Student: The target is a DUF3630 domain-containing protein from Alteromonadaceae.

Its sequence is: MQQLTTQSLTEALSLSDNGQLMINLPLPATPLAFTRLCEGLGKVFDQPPTELEWGADRAQARYLLPDMDLLLQAEWLCEAMWLTPSGYTQDYQNATEALQALLCRVANE

The starting minibinder is: QFVRLSRMERDFIFYVRLGEQIAERLDGLLESASPALRARIRAVKEELRSALAEVDEAEGDEERAYALARERIYGRTYQDLRSIVREIRAQ

Folding the sequences together gives this model.
Amino acid sequence: MQQLTTQSLTEALSLSDNGQLMINLPLPATPLAFTRLCEGLGKVFDQPPTELEWGADRAQARYLLPDMDLLLQAEWLCEAMWLTPSGYTQDYQNATEALQALLCRVANE
Amino acid sequence: QFVRLSRMERDFIFYVRLGEQIAERLDGLLESASPALRARIRAVKEELRSALAEVDEAEGDEERAYALARERIYGRTYQDLRSIVREIRAQ
């Protein structure tokens, strides 16, 4: 079992060709595993997860960062987990730029 | 400062991003699909394309765009994907 270290979680993040920030890890099998993943990513982002929701086909969480409102989505039918901003400072021209800045920031920590 | 979106606006973003993930999942399934299933997958892809176009045309009417995304992407094409995946797993 891979440990959910800050380094391993950061290494699992990549920006897709479509500009989505993918979380390249196996989808969690239980609500506890999902919570642990979200808490680990909270350490990567230096903000705790909020609004955690676990459902039959999907799960979600939210991170209130200083420069963006970040949504985590896990979806079992598509077998995918990703992050998307639902809002970001005007310093970014678009969501992809906000995500690239986030990725660069967390990789340098 | 920036504006944080309402729950409805966040759900809308989810449905649109979900549509993108559905399209990628369908493309992956085409490679191993039987001829009949391939036809079904292509029909769902066209329905998804149409749904995304209609959502784009509703830009400026947030409530209508949300309703279209929720109903046509999540309520229709996502459920079709679920049916396709269940059929593949039964083979």
């Amino acid at each position: 079992m891979q440990q959910l270290t800050t380094q391993s979680l950061t290494e699992a993040l990549s920006l897709s060709d479509n500009g989505q920030l993918m979380i390249n890890l196996p989808l969690p099998a239980t609500p506890l595993a999902f919570t642990r993943l979200c808490e680990g990513l909270g350490k990567v982002f230096d903000q705790p997860p909020t609004e955690l929701e676990w459902g039959a086909d999907r799960a979600q969480a939210r991170y209130l960062l200083p420069d963006m409102d970040l949504l985590l989505q896990a979806e079992w039918l598509c077998e995918a987990m990703w992050l998307t901003p639902s809002g970001y400072t005007q310093d970014y021209q678009n969501a992809t730029e906000a995500l690239q800045a986030l990725l660069c920031r967390v990789a340098n920590e | 400062q920036f504006v944080r979106l309402s729950r409805m606006e966040r759900d809308f973003i989810f449905y649109v991003r979900l549509g993108e993930q559905i399209a990628e999942r369908l493309d992956g399934l085409l490679e191993s699909a039987s001829p009949a299933l391939r036809a079904r997958i292509r029909a769902v892809k066209e329905e998804l394309r149409s749904a995304l176009a209609e959502v784009d045309e509703a830009e400026g009417d947030e409530e209508r765009a949300y309703a279209l995304a929720r109903e046509r992407i999540y309520g229709r094409t996502y459920q079709d994907l679920r049916s396709i995946v269940r059929e593949i797993r039964a083979q």

Tutor: Every structure and every effect on binding we discuss is computed, not measured.

Student: What happens with the binder swaps F2L and L81A?

Tutor: The candidate ranks lower. In the binder's N-terminal loop, L2 still touches target M68, G87 and Y88 but loses D67 and T89. On helix 3, A81 hardly reaches target L77. Both smaller side chains cover less surface, so either could be responsible.

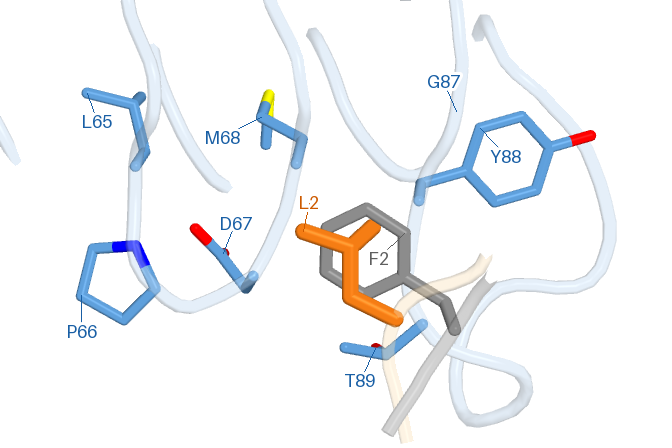
F2L near target M68, G87 and Y88, with the old side chain gray, the new one orange and target residues blue. Here and below, any dashes link polar atoms that lie close in one sampled model; the text goes by what most predictions agree on, which may be fewer bonds.

Student: What about R10W and L18W, on helix 1?

Tutor: The calculation disfavors them. W10 stays against target L71 and S86 but gives up arginine's salt bridge to target E51. W18 extends from target E75 to R58 and W82, while binder F14 loses W82, so the added bulk may simply displace existing packing.

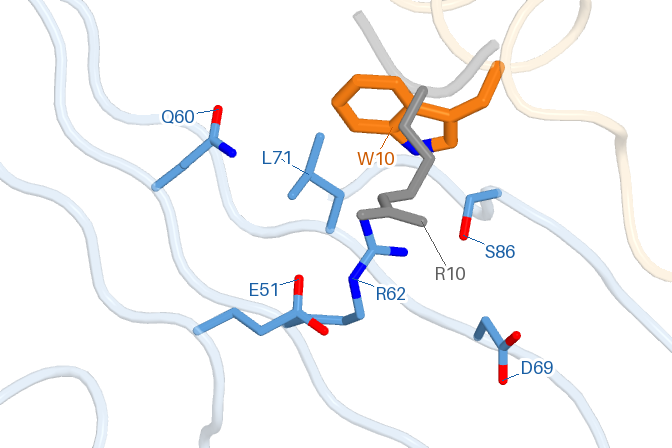
R10W with target E51, R62, L71 and S86.

Student: And F2Y with Y78F?

Tutor: The modelled interface deteriorates. Y2 gains a hydrogen bond to the backbone of target L65 but loses T89. On helix 3, F78 still lies against target E75 and L77, without the hydroxyl that bonded to E75. That lost bond is a plausible cost, though it isn't tested alone.

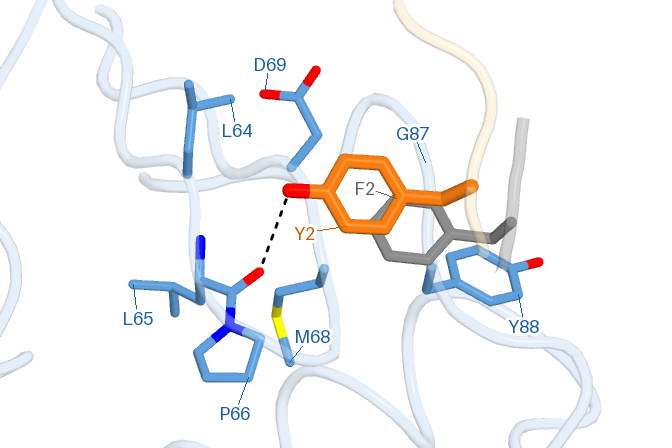
F2Y with target L65, M68, D69 and Y88.

Student: How do R4W, I22Y and L81E fare?

Tutor: They rank far lower, with no reliable placement of the binder. Originally, R4 rests on target L64, I22 grazes target C78, and L81 covers target L77. A charge beside that leucine could be costly, as could the larger rings, but there are no dependable new contacts to judge from.

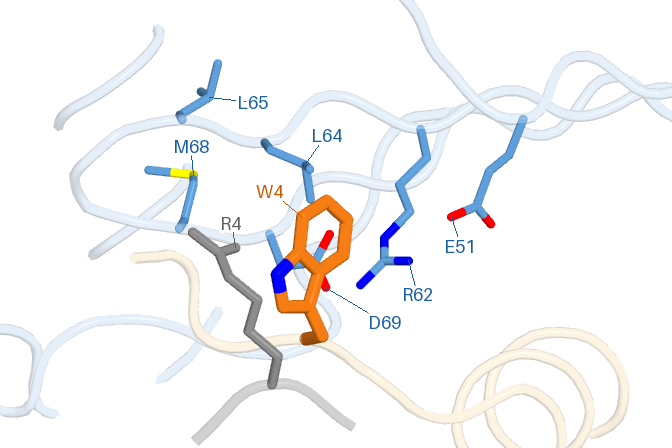
R4W near target R62, L64 and D69, with the variant laid onto the earlier design's pose.

Student: Suppose we take R4Y, E24L and Y78D.

Tutor: That candidate is strongly disfavored. Y4 keeps target L64, and position 24 still only brushes target N18. D78 forms a salt bridge with target R58, but loses the ring's packing and puts a negative charge near target E75. Binder V85 also leaves target L77. I suspect the new bridge cannot repay those losses.

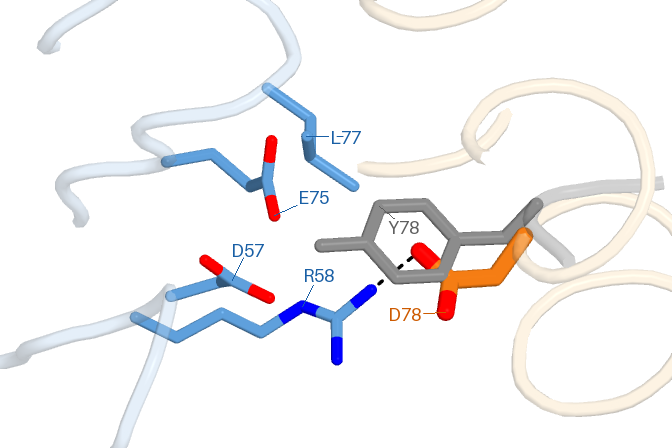
Y78D with target R58, E75 and L77.

Student: What does E24N do alone?

Tutor: The ranking is essentially unchanged. This helix 1 position goes from grazing target N18 to having no stable contact, so it seems peripheral. The best design so far is still the start.

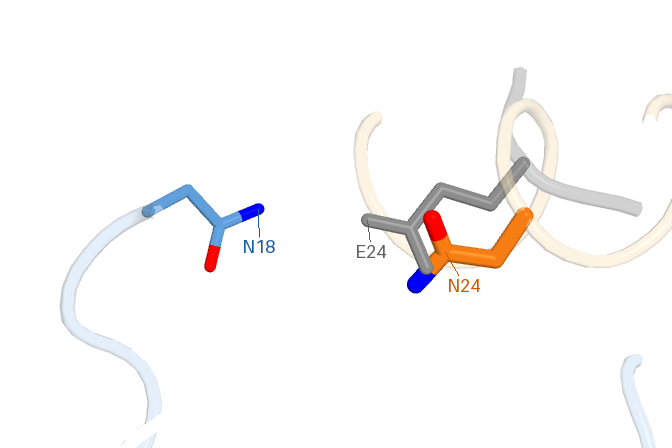
E24N near target N18.

Student: And R17Q together with E24P?

Tutor: The modelled interface improves, making this the best design so far. On helix 1, Q17 keeps arginine's packing against target Q20 and W82, and its shorter amide side chain adds hydrogen bonds to W82 and T84. The binder's N-terminus also pairs with the backbone of target Y88 and Q90. P24 has no lasting contact, so Q17 is the likelier contributor, though proline could affect the helix's shape.

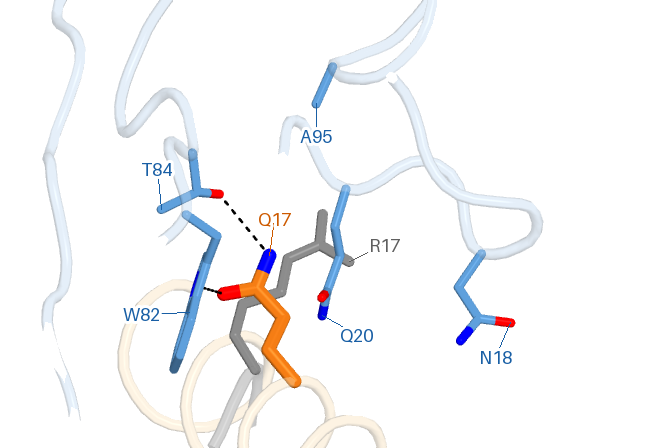
R17Q with target Q20, W82 and T84.

Student: On that design, what about L5S, R82V and V85I?

Tutor: They rank about level and aren't kept. In the loop, S5 trades leucine's backbone pairing with target S86 for hydrogen bonds involving target R62, D69 and S86. On helix 3, V82 loses the salt bridge to target D57, while I85 stays on target L77. Gains and losses may cancel.

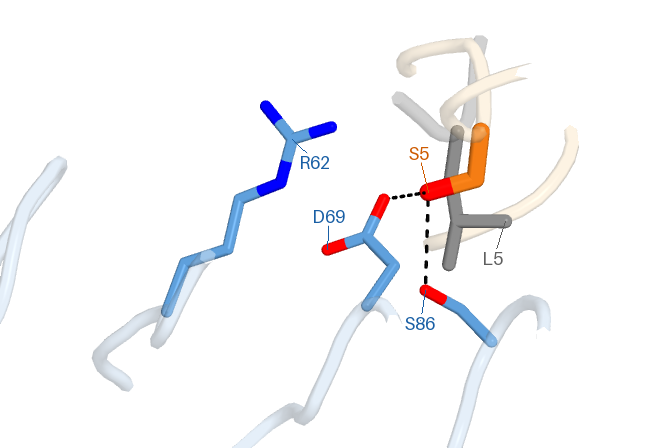
L5S with target R62, D69 and S86, with the old binder laid onto the new pose.

Student: How about I13V and L81Q?

Tutor: The pair is disfavored by the calculation. Position 13 scarcely meets target T84 either way, and Q81 still touches target L77. The contacts don't explain the drop, although a polar amide may be a poorer partner for leucine.

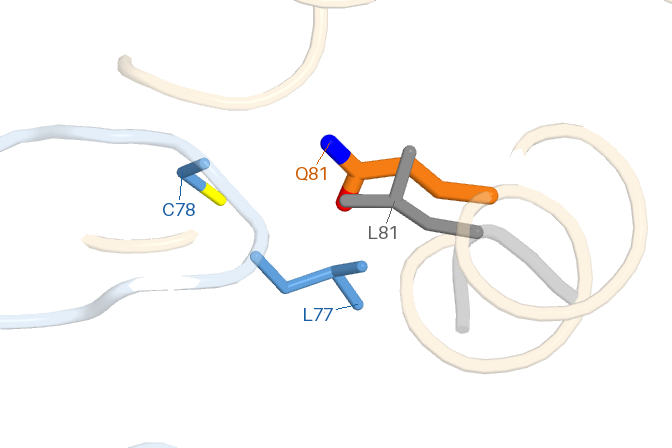
L81Q with target L77 and C78.

Student: What comes of Q1Y, L5I and Y78Q?

Tutor: The modelled interface deteriorates sharply. Y1 and I5 touch target Q90 and S86 respectively, but both lose their backbone pairing. Q78 keeps the hydrogen bond to target E75 without packing against it, and binder V85 slips off target L77. The ring may matter as well as the bond, though the loop changes could share the blame.

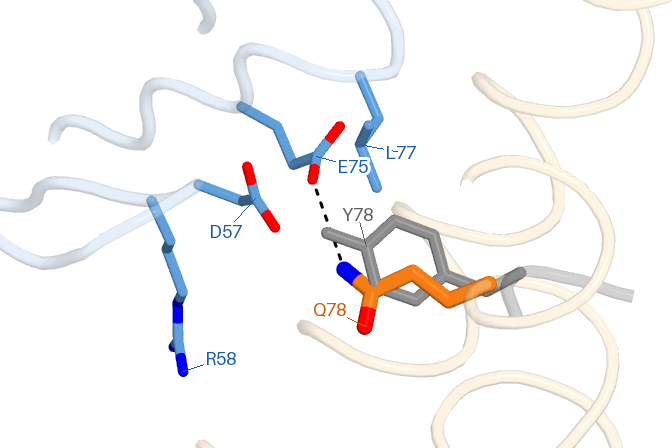
Y78Q with target E75 and L77.

Student: And Q17F, Y74R and R82T?

Tutor: They rank much lower, and the complex has no trustworthy arrangement. Phenylalanine cannot make Q17's hydrogen bonds to target W82 and T84, and threonine cannot make R82's salt bridge to target D57. Position 74, which skims target R58, would also bring a like charge nearby. Any of these might contribute.

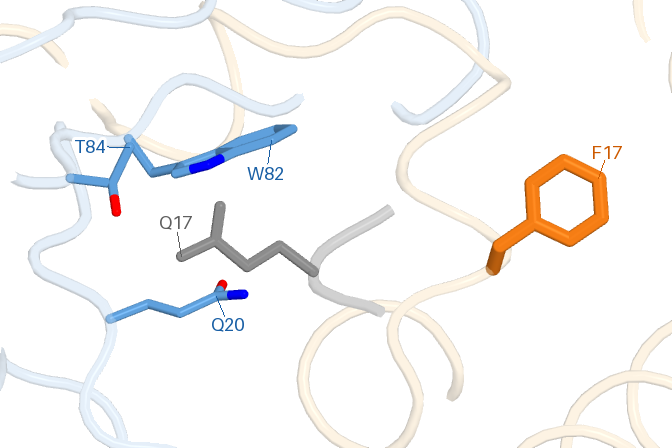
Q17F near target Q20, W82 and T84, with the variant laid onto the earlier design's pose.

Student: What about R25A with V85L?

Tutor: The calculation strongly disfavors them. From helix 1, R25 lies along target L77, C78 and E79, hydrogen bonding to the L77 backbone and forming a salt bridge with E79. Alanine retains only C78. Since L85 still meets target L77, losing the arginine looks like the larger cost.

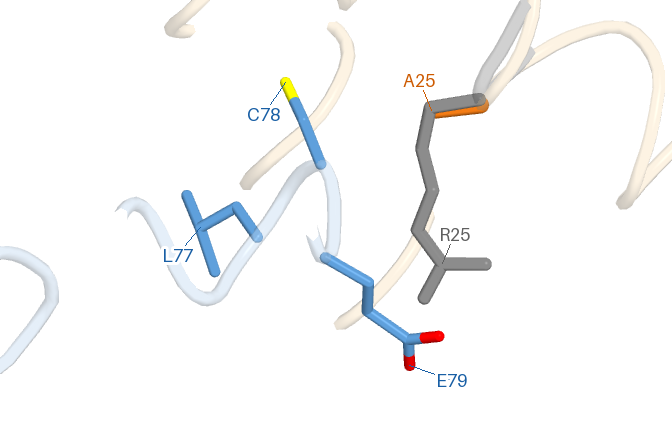
R25A with target L77, C78 and E79.

Student: How does Q17R with Q21K turn out?

Tutor: It ranks far lower. Restoring R17 removes the hydrogen bonds to target W82 and T84. One helical turn away, K21 keeps target M22, C78 and A80 but loses W82 and the hydrogen bond to target Q20. That largely nonpolar patch probably suits a charge poorly.

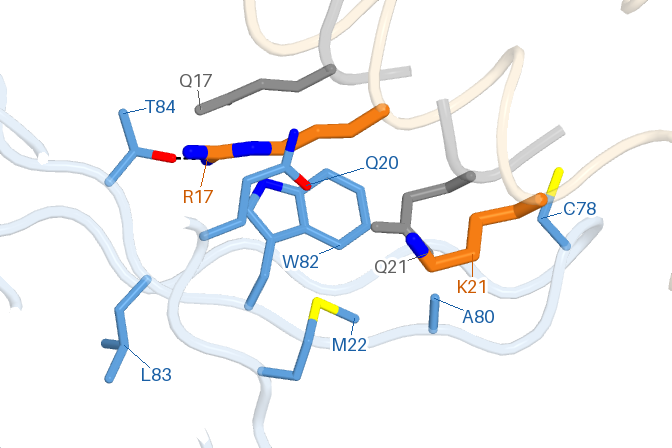
Q21K and Q17R with target Q20, M22, W82 and T84.

Student: And the binder swap E20Q?

Tutor: The ranking holds steady, and the swap isn't kept. Both side chains touch target N18 and hydrogen bond to target Q20, so the charge appears unnecessary.

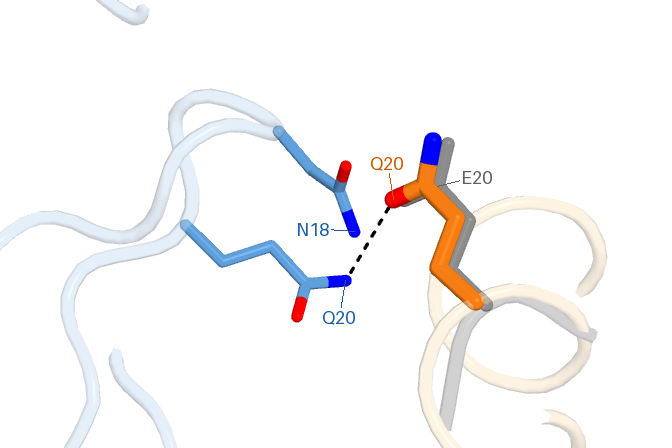
Binder E20Q with target N18 and Q20.

Student: What does R10E do?

Tutor: It is favored by the calculation and becomes the best design so far. By this stage R10 has lost its bridge to target E51 and only rests on target S86. E10 forms a salt bridge with target R62, hydrogen bonds to S86 and packs against target L71, while binder R4 picks up E51. The N-terminal pairing with target Y88 and Q90 is lost, but better charge matching seems to outweigh that.

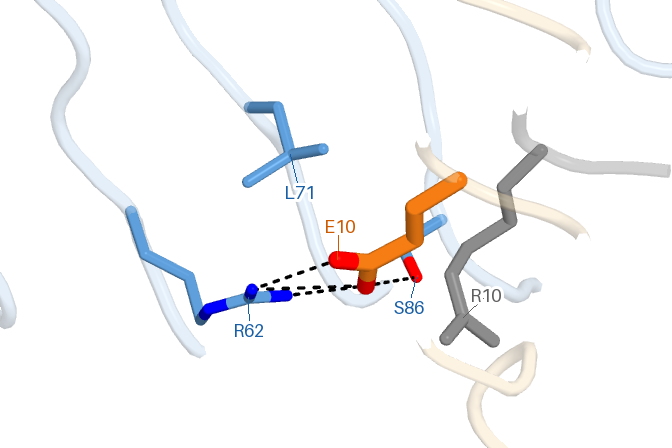
R10E with target R62, L71 and S86.

Student: Building on that, what about Q17D?

Tutor: It makes no clear difference to the ranking, so Q17 stays. Aspartate gives up packing on target Q20 and T84 but preserves the hydrogen bonds to W82 and T84. Those bonds may be what this position mainly needs.

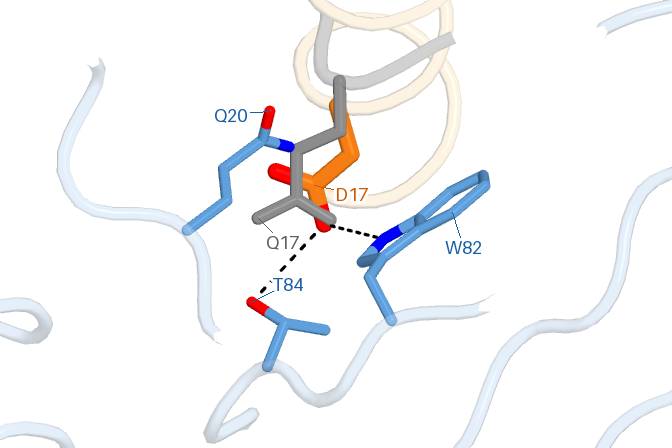
Q17D with target Q20, W82 and T84.

Student: And F2P, E20Q and Q21M?

Tutor: The candidate ranks higher, and all three swaps are kept. M21 trades a hydrogen bond to target Q20 for packing against it, and offers a flexible, nonpolar chain to target M22, C78, A80 and W82. P2 retains target D67, M68, Y88 and T89, loses D69 and G87, and may stiffen the loop. Binder Q20 keeps its hydrogen bond to target Q20. Since E20Q was neutral alone, P2 or M21 probably drives the gain.

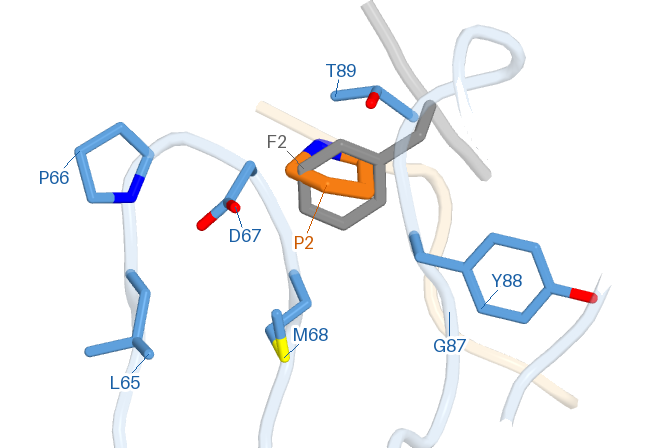
F2P with target D67, M68, Y88 and T89.

Student: Which design is best overall?

Tutor: That one, carrying F2P, R10E, R17Q, E20Q, Q21M and E24P. It ranks far above the start, and its interface is predicted with confidence.

Its sequence is: QPVRLSRMEEDFIFYVQLGQMIAPRLDGLLESASPALRARIRAVKEELRSALAEVDEAEGDEERAYALARERIYGRTYQDLRSIVREIRAQ

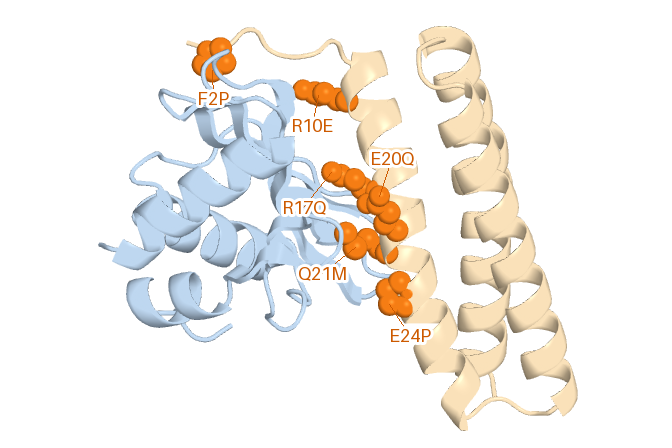
The final complex, with the target pale blue, the binder pale orange and side chains that differ from the start as orange spheres.

Student: So what does this target want from a binder?

Tutor: The predictions favor a helix laid across its strands. Binder position 10 suits an acid facing target R62, and 17 suits a compact hydrogen-bonding group beside target W82 and T84. F14 and M21 supply nonpolar packing around W82, and R25 ties down the target's L77 to E79 stretch.

On helix 3, they favor tyrosine at 78 for target E75 and leucine at 81 against target L77, with V85 alongside. In the loop, P2 fits by target M68 and Y88, while R4 pairs with target E51 and D69. Binder positions 20 and 24 appear more tolerant.

The changes to avoid, mostly inferred from combined swaps, are bulky residues at binder 10 and 17, lysine at 21, shortening R25, replacing Y78, and small or polar residues at 81.